Biochemist: The target is a pentapeptide repeat-containing protein.

Target sequence: MNLTDLNKILVEHKIWVESYRQNGSRAYLCGAYLCGADLRGADLRDADLRDADLRDANLCDANLGGANLRDANLSDANLSYANLPDRTYVIMGEKYYLQISNGESVRAGCQNHTAEEWRKFSKRDIANMDGKTALKFYPRLLDIIDFYLGKGERPEWLNEPDEEVEAA

Starting minibinder: SESFRPKRSPEELRRPVRDMVEGFLKDAPEDSAAIRRAADAGDLEALAAAAAVHGPGTEGFVRSLNFVLSQ

Modelled complex:
Amino acid sequence: MNLTDLNKILVEHKIWVESYRQNGSRAYLCGAYLCGADLRGADLRDADLRDADLRDANLCDANLGGANLRDANLSDANLSYANLPDRTYVIMGEKYYLQISNGESVRAGCQNHTAEEWRKFSKRDIANMDGKTALKFYPRLLDIIDFYLGKGERPEWLNEPDEEVEAA
Amino acid sequence: SESFRPKRSPEELRRPVRDMVEGFLKDAPEDSAAIRRAADAGDLEALAAAAAVHGPGTEGFVRSLNFVLSQ
């Protein structure tokens, strides 16, 4: 990673934010590889970080208010004291790593899809992601999405009873 | 975690570059037709060149663009 270029981008972006967009330049970091980056205390307000790889980044004290994090990956990032954009949540303690970004994209483990896409997957689609573990977690994932983003449609196959091999 | 990755192909960069250009042109809507044409053609060197000939506002965009393209 070219730290000199990144630092210049961040300096110009801070000027852009503080000058009410009159001077400096917005950080356009769509698809940027920022894995492990030192972003402590960075002013990233309204930065364009769509699809950025922020795994393991140090974002302690960073200000991401208004940043576009759609499809970004914050897994294992240090977000202590960070300010996140509206409708953006990193959820710890579930079976899979969970991240909701800007009320739009939902990352669960290695899968990243819109909330709408998550609500339309077939049983086979979910099974192909991680087998029975994914199938068991999927209703809970939809509950989590509904809680943060509002209730939506669910696939009809969730109304089918799970296969239970019981002699009647 | 991974400590390195292969450089991305032009196809893999098409969407993030298109998004960067769209965001920049929304922020600075002045005539940037050369930037849009180069991005639409997928010609990353032409894109950097077109952005570099526009004033100070595009210098920052070129810096962001080159940072992403170099990865």
């Amino acid at each position: 990673m070219n730290l000199t270029d990144l630092n210049k981008i961040l300096v110009e972006h801070k000027i852009w934010v503080e000058s009410y967009r009159q001077n400096g330049s917005r950080a356009y970091l769509c698809g940027a590889y920022l894995c492990g980056a030192d972003l402590r205390g960075a002013d990233l307000r309204d930065a364009d970080l769509r699809d950025a790889d922020l795994r393991d980044a140090n974002l302690c004290d960073a200000n991401l208010g208004g940043a576009n994090l759609r499809d970004a990956n914050l897994s294992d990032a240090n977000l202590s004291y960070a300010n996140l954009p509206d409708r953006t949540y990193v959820i710890m303690g579930e079976k899979y790593y969970l991240q909701i970004s800007n009320g739009e994209s939902v990352r669960a483990g290695c899968q990243n899809h819109t909330a709408e896409e998550w609500r339309k997957f077939s049983k086979r689609d979910i099974a192909n992601m991680d087998g029975k573990t994914a199938l068991k977690f999927y209703p809970r994932l939809l509950d989590i999405i509904d809680f943060y983003l509002g209730k939506g449609e669910r696939p009809e196959w969730l109304n089918e009873p799970d296969e239970e091999v019981e002699a009647a | 975690s991974e400590s390195f990755r292969p450089k991305r192909s032009p196809e893999e960069l098409r969407r993030p570059v298109r998004d960067m250009v769209e965001g920049f042109l929304k922020d600075a809507p002045e005539d940037s037709a050369a930037i849009r044409r180069a991005a639409d053609a997928g010609d990353l060197e032409a894109l950097a060149a077109a952005a570099a000939v526009h004033g100070p506002g595009t210098e920052g965009f070129v810096r962001s663009l080159n940072f992403v393209l170099s990865q």

Structural biologist: Every structure and outcome we discuss is a computational prediction rather than a measurement.

Biochemist: What does F61→L/F67→E do to the binder?

Structural biologist: It ranks far lower than the start, which remains the working design. In helix 4, F61 rests against target Y28, and F67 against target M1, L6, I9, L29 and L34. The variant cannot be placed reliably. A charge probably suits that greasy patch poorly, though either substitution could contribute.

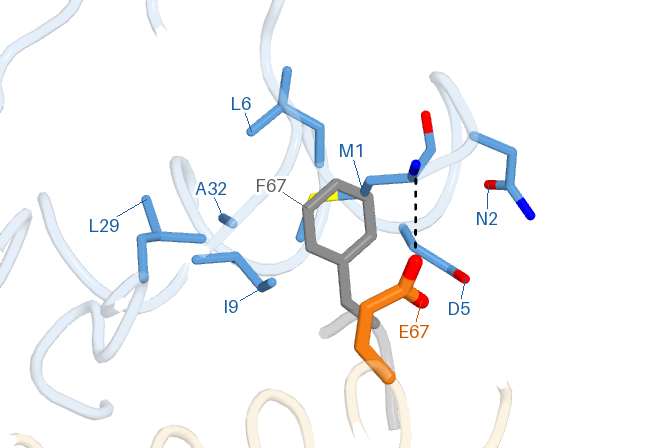
F67→E near target M1, L6, I9 and L29, with the old side chain gray, the new one orange and target residues blue. These views use one predicted model apiece and draw its polar contacts as dashes; only those that persist from model to model count as bonds in the text.

Biochemist: And D19→Y/S64→W?

Structural biologist: Predicted binding is weaker. D19 in helix 1 touches target C30 and R50, while S64 in helix 4 hydrogen-bonds to target Y28's backbone. The new pose is uncertain. Tryptophan may be too bulky for that close approach, but the pair doesn't isolate it.

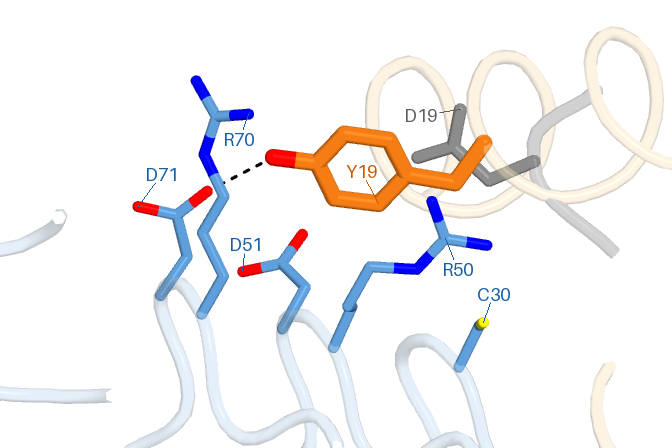
D19→Y near target C30, R50 and D51.

Biochemist: What about R5→E?

Structural biologist: It ranks about level and isn't kept. This loop arginine lies against target Y33, whereas glutamate finds no lasting partner, so the contact seems dispensable.

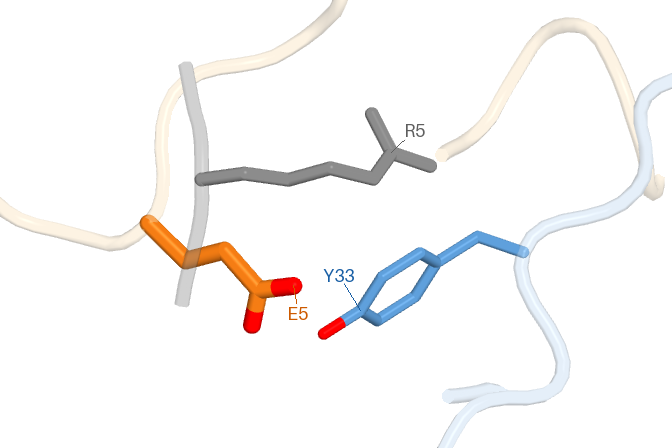
R5→E beside target Y33, with the old binder overlaid on the new pose.

Biochemist: How does G23→L/A48→Q fare?

Structural biologist: It ranks higher and becomes the working design. In helix 1, glycine only grazes target Y28; leucine fits against target R26, Y28 and D48, although binder D19 loses target C30. Filling that space plausibly explains the gain, since binder position 48, in helix 3, stays off the interface.

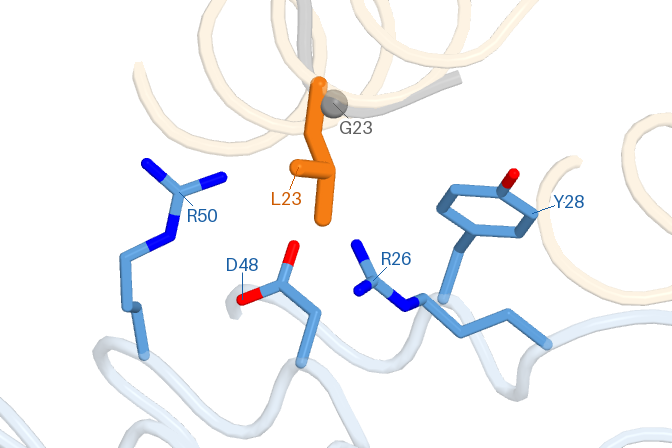
G23→L near target R26, Y28 and D48.

Biochemist: And E45→D?

Structural biologist: The ranking hardly moves, so E45 stays. Neither acid engages the target from this helix 3 position.

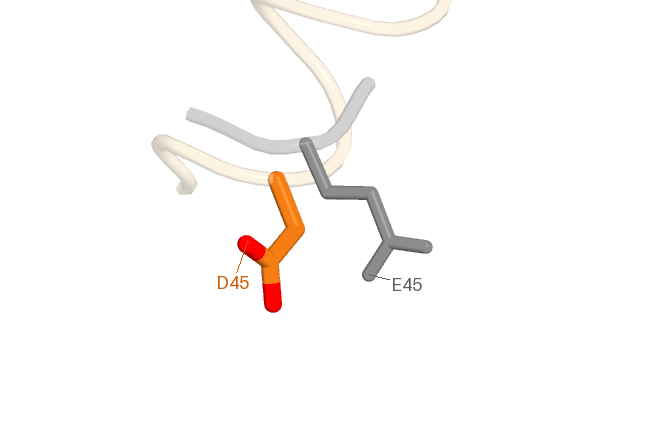
E45→D, with no target residue nearby.

Biochemist: What happens with V68→W?

Structural biologist: It is expected to hurt greatly. The helix 4 valine sits against target A32, and with tryptophan no dependable pose emerges. There is probably too little room for an indole ring.

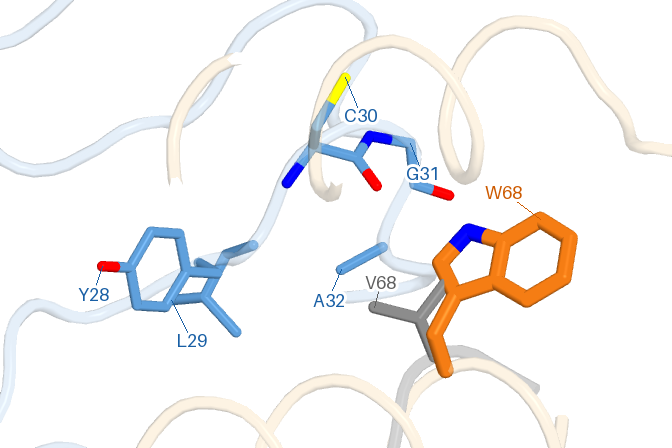
V68→W near target L29, G31 and A32.

Biochemist: What about V53→A?

Structural biologist: That design is superior by the score and carries forward. Neither residue, in helix 3, steadily touches the target, so the contacts don't explain the gain.

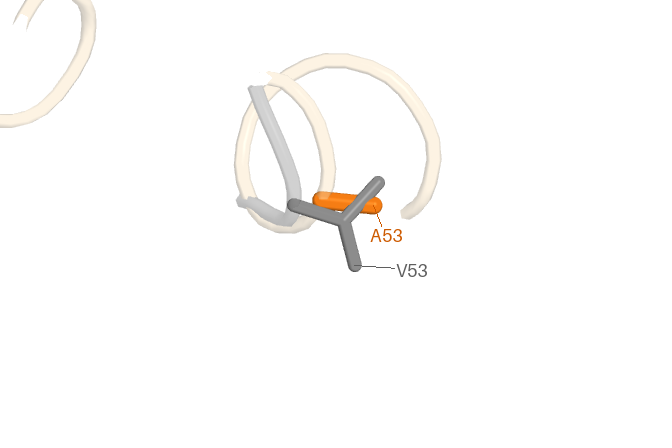
V53→A, with no target residue in view.

Biochemist: And V62→Q?

Structural biologist: It is about equal by the score, and we keep valine. Neither side chain engages the target from helix 4. Elsewhere, binder R8 and V68 gain packing against target G31 and L29, respectively. However, binder Q71 loses its hydrogen bond to target Y33, and binder R5 approaches the like-charged target R55. These shifts may cancel.

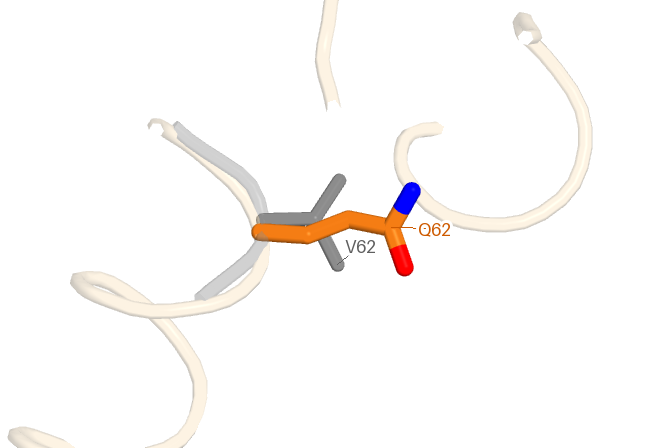
V62→Q, with no target residue close by.

Biochemist: What does R8→N do?

Structural biologist: Predicted binding is much weaker. The loop arginine hydrogen-bonds to the backbone of target G31, and the variant has no trustworthy placement. Asparagine can also donate hydrogen bonds, but may be too short here.

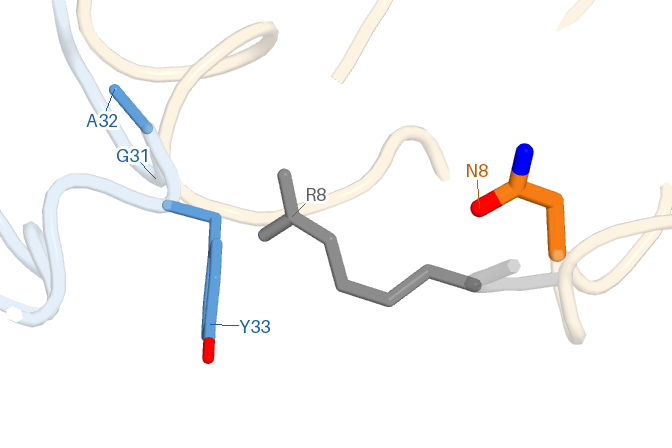
R8→N overlaid on the earlier pose, near target G31, A32 and Y33.

Biochemist: How about F24→W?

Structural biologist: It ranks much the same, and F24 stays. Either ring meets target Y28 from helix 1, suggesting room for a larger aromatic. Added packing by binder R5, R8 and V68 brings no clear benefit.

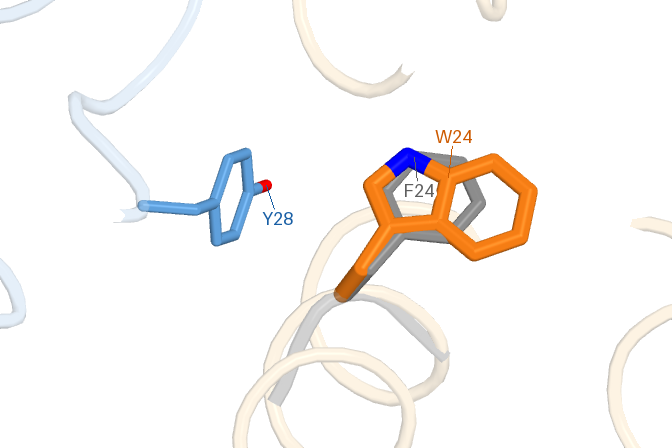
F24→W beside target Y28.

Biochemist: And R15→W/F67→H?

Structural biologist: It is far inferior by the score. R15 in helix 1 forms a salt bridge with target D51, and F67 occupies the hydrophobic patch around target I9 and L29. The variant's pose is unresolved. Tryptophan lacks the charge and histidine is more polar than phenylalanine, so either could be responsible.

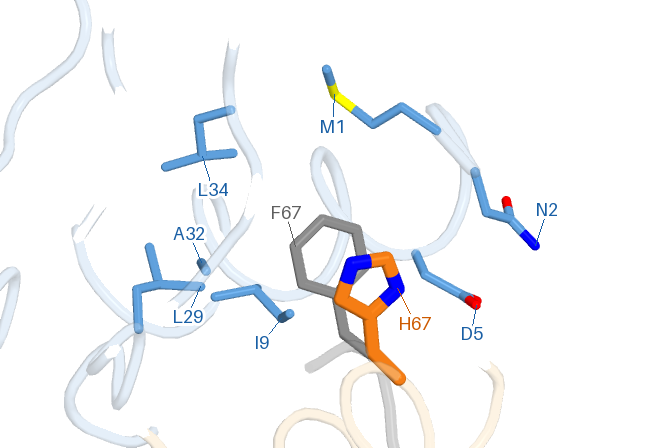
F67→H overlaid on the earlier pose, near target M1, I9, L29 and L34.

Biochemist: What comes of R15→Y/D27→E?

Structural biologist: The design ranks lower. Tyrosine gives up the salt bridge to target D51 without finding another partner. Also in helix 1, E27 preserves aspartate's salt bridge to target R26 but loses its hydrogen bond and packing with target Y28. Both losses may matter.

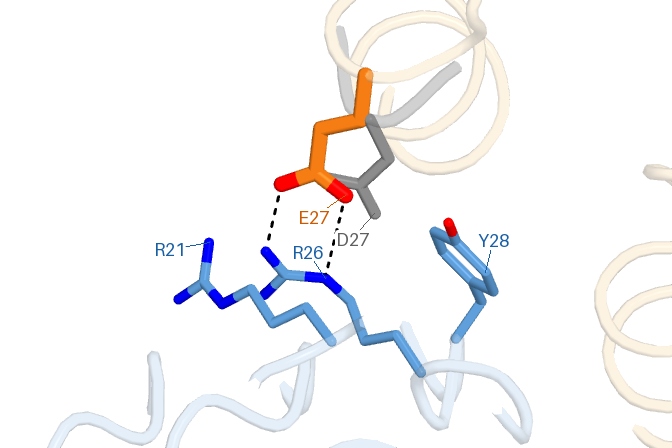
D27→E near target R21, R26 and Y28.

Biochemist: What about L23→G/Q48→A?

Structural biologist: This reversal is expected to hurt. Glycine only skims target R26, Y28 and D48, where leucine sits snugly, and binder position 48 still contacts nothing on the target. Binder R15 regains target D71 and binder D19 regains target C30, apparently without compensating.

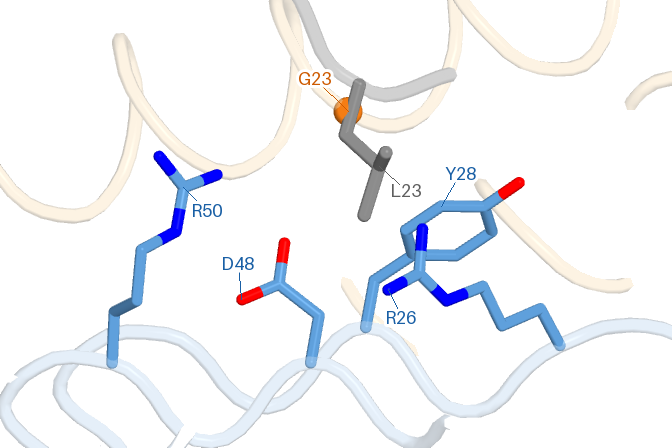
L23→G near target R26, Y28 and D48.

Biochemist: And L23→G/T58→V?

Structural biologist: It also ranks lower. The same leucine packing disappears and the same contacts return, while position 58 in helix 4 stays off the interface. Because binder Q48 is retained here, the two designs together point to L23 as the useful residue.

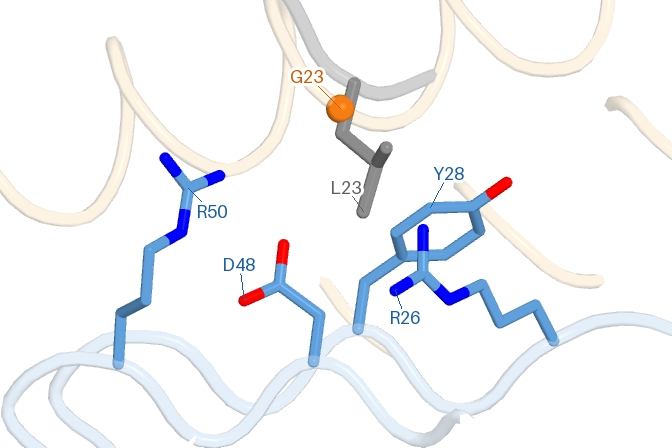
L23→G beside target R26, Y28, D48 and R50.

Biochemist: How does F61→W fare?

Structural biologist: Predicted binding is far weaker. Phenylalanine leans on target Y28, but tryptophan leaves the binder without a convincing pose. Unlike binder position 24, this site may demand a particular ring size and shape.

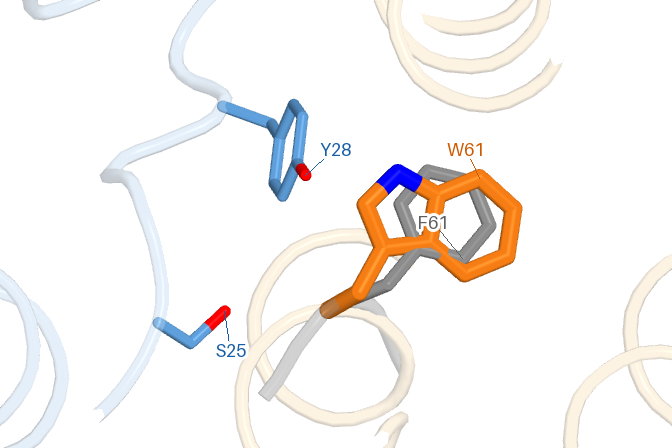
F61→W overlaid on the earlier pose, near target S25 and Y28.

Biochemist: What about D19→A/R63→K?

Structural biologist: Predicted binding is essentially unchanged, so neither is adopted. Alanine keeps the backbone hydrogen bond to target R50 and removes a negative charge near target D51. In helix 4, arginine lies along target K8 and I9, whereas lysine merely brushes target I9 and E12. Reduced repulsion might offset the lost packing.

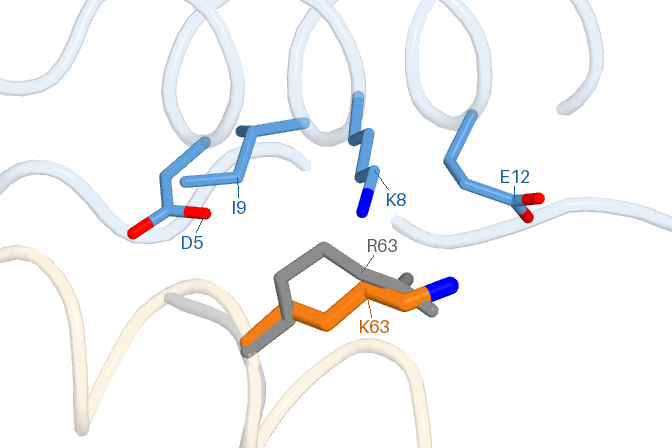
R63→K near target K8, I9 and E12.

Biochemist: And A28→I?

Structural biologist: It is expected to help, and joins the working design. This helix 1 position has no persistent target contact before or after, leaving the gain unexplained.

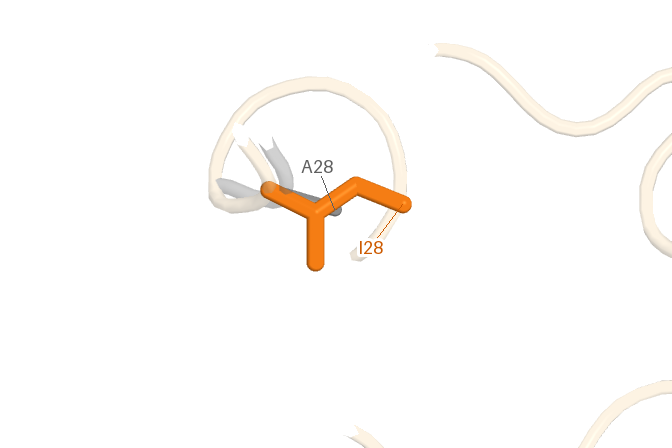
A28→I, with no target residue nearby.

Biochemist: What does D19→Y/P29→Q do?

Structural biologist: Predicted binding is stronger, and both carry forward. Tyrosine keeps the packing and backbone hydrogen bond with target R50, adds target C30, and removes the charge beside target D51. Binder R15 also gains a salt bridge to target D71, and binder V68 reaches target L29.

Binder position 29, in a loop, makes no steady contact either way, so tyrosine is the likelier contributor, though it isn't isolated. That also suggests S64→W was the problem in the earlier pairing.

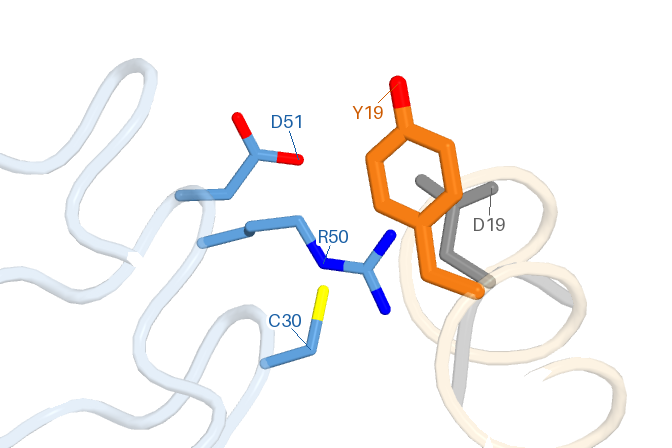
D19→Y beside target C30, R50 and D51.

Biochemist: And S70→A?

Structural biologist: It ranks about the same, so serine stays. Neither residue holds a target contact from this spot in helix 4.

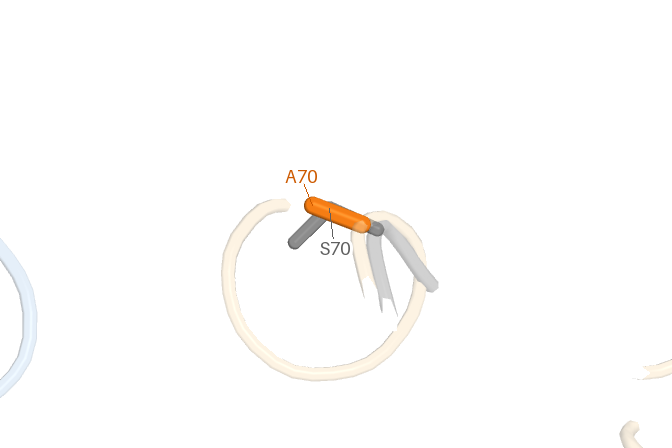
S70→A, with no target residue in view.

Biochemist: Which design is best overall?

Structural biologist: The one carrying D19→Y/G23→L/A28→I/P29→Q/A48→Q/V53→A. It ranks far higher than the start, and its interface is predicted with confidence.

Its sequence: SESFRPKRSPEELRRPVRYMVELFLKDIQEDSAAIRRAADAGDLEALQAAAAAHGPGTEGFVRSLNFVLSQ

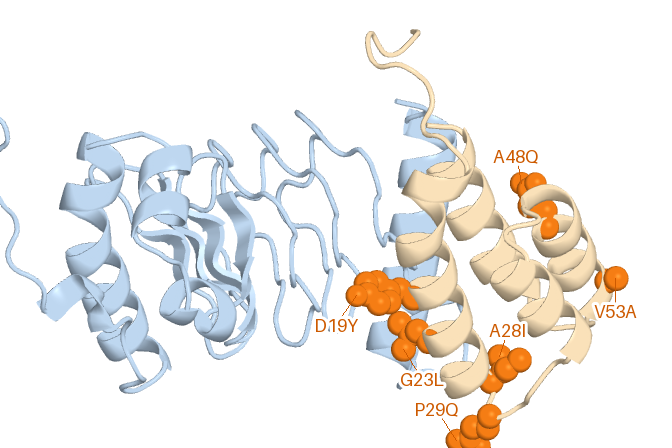
The whole final complex, with the target pale blue, the binder pale orange and side chains that differ from the start as orange spheres.

Biochemist: So what does this target want from a binder?

Structural biologist: The predictions favor helices 1 and 4 surrounding target Y28, using hydrophobic M20, L23, F24 and F61, plus hydrogen bonds from D27 and the small S64. Binder F67 supplies a nonpolar ring for the patch around target I9 and L29, with the compact V68 alongside.

Near target C30 and R50, they favor tyrosine at binder position 19. Arginine suits binder position 15, facing target D51 and D71, and binder position 8, reaching the backbone of target G31. Away from the interface, binder I28 and A53 are preferred for reasons the contacts don't reveal.

In the binder, the predictions argue against tryptophan at 61 or 68 and asparagine at 8. On the less direct evidence of paired substitutions, they also disfavor glycine at 23, tryptophan at 64, polar residues at 67, aromatics at 15 and possibly the longer acid at 27.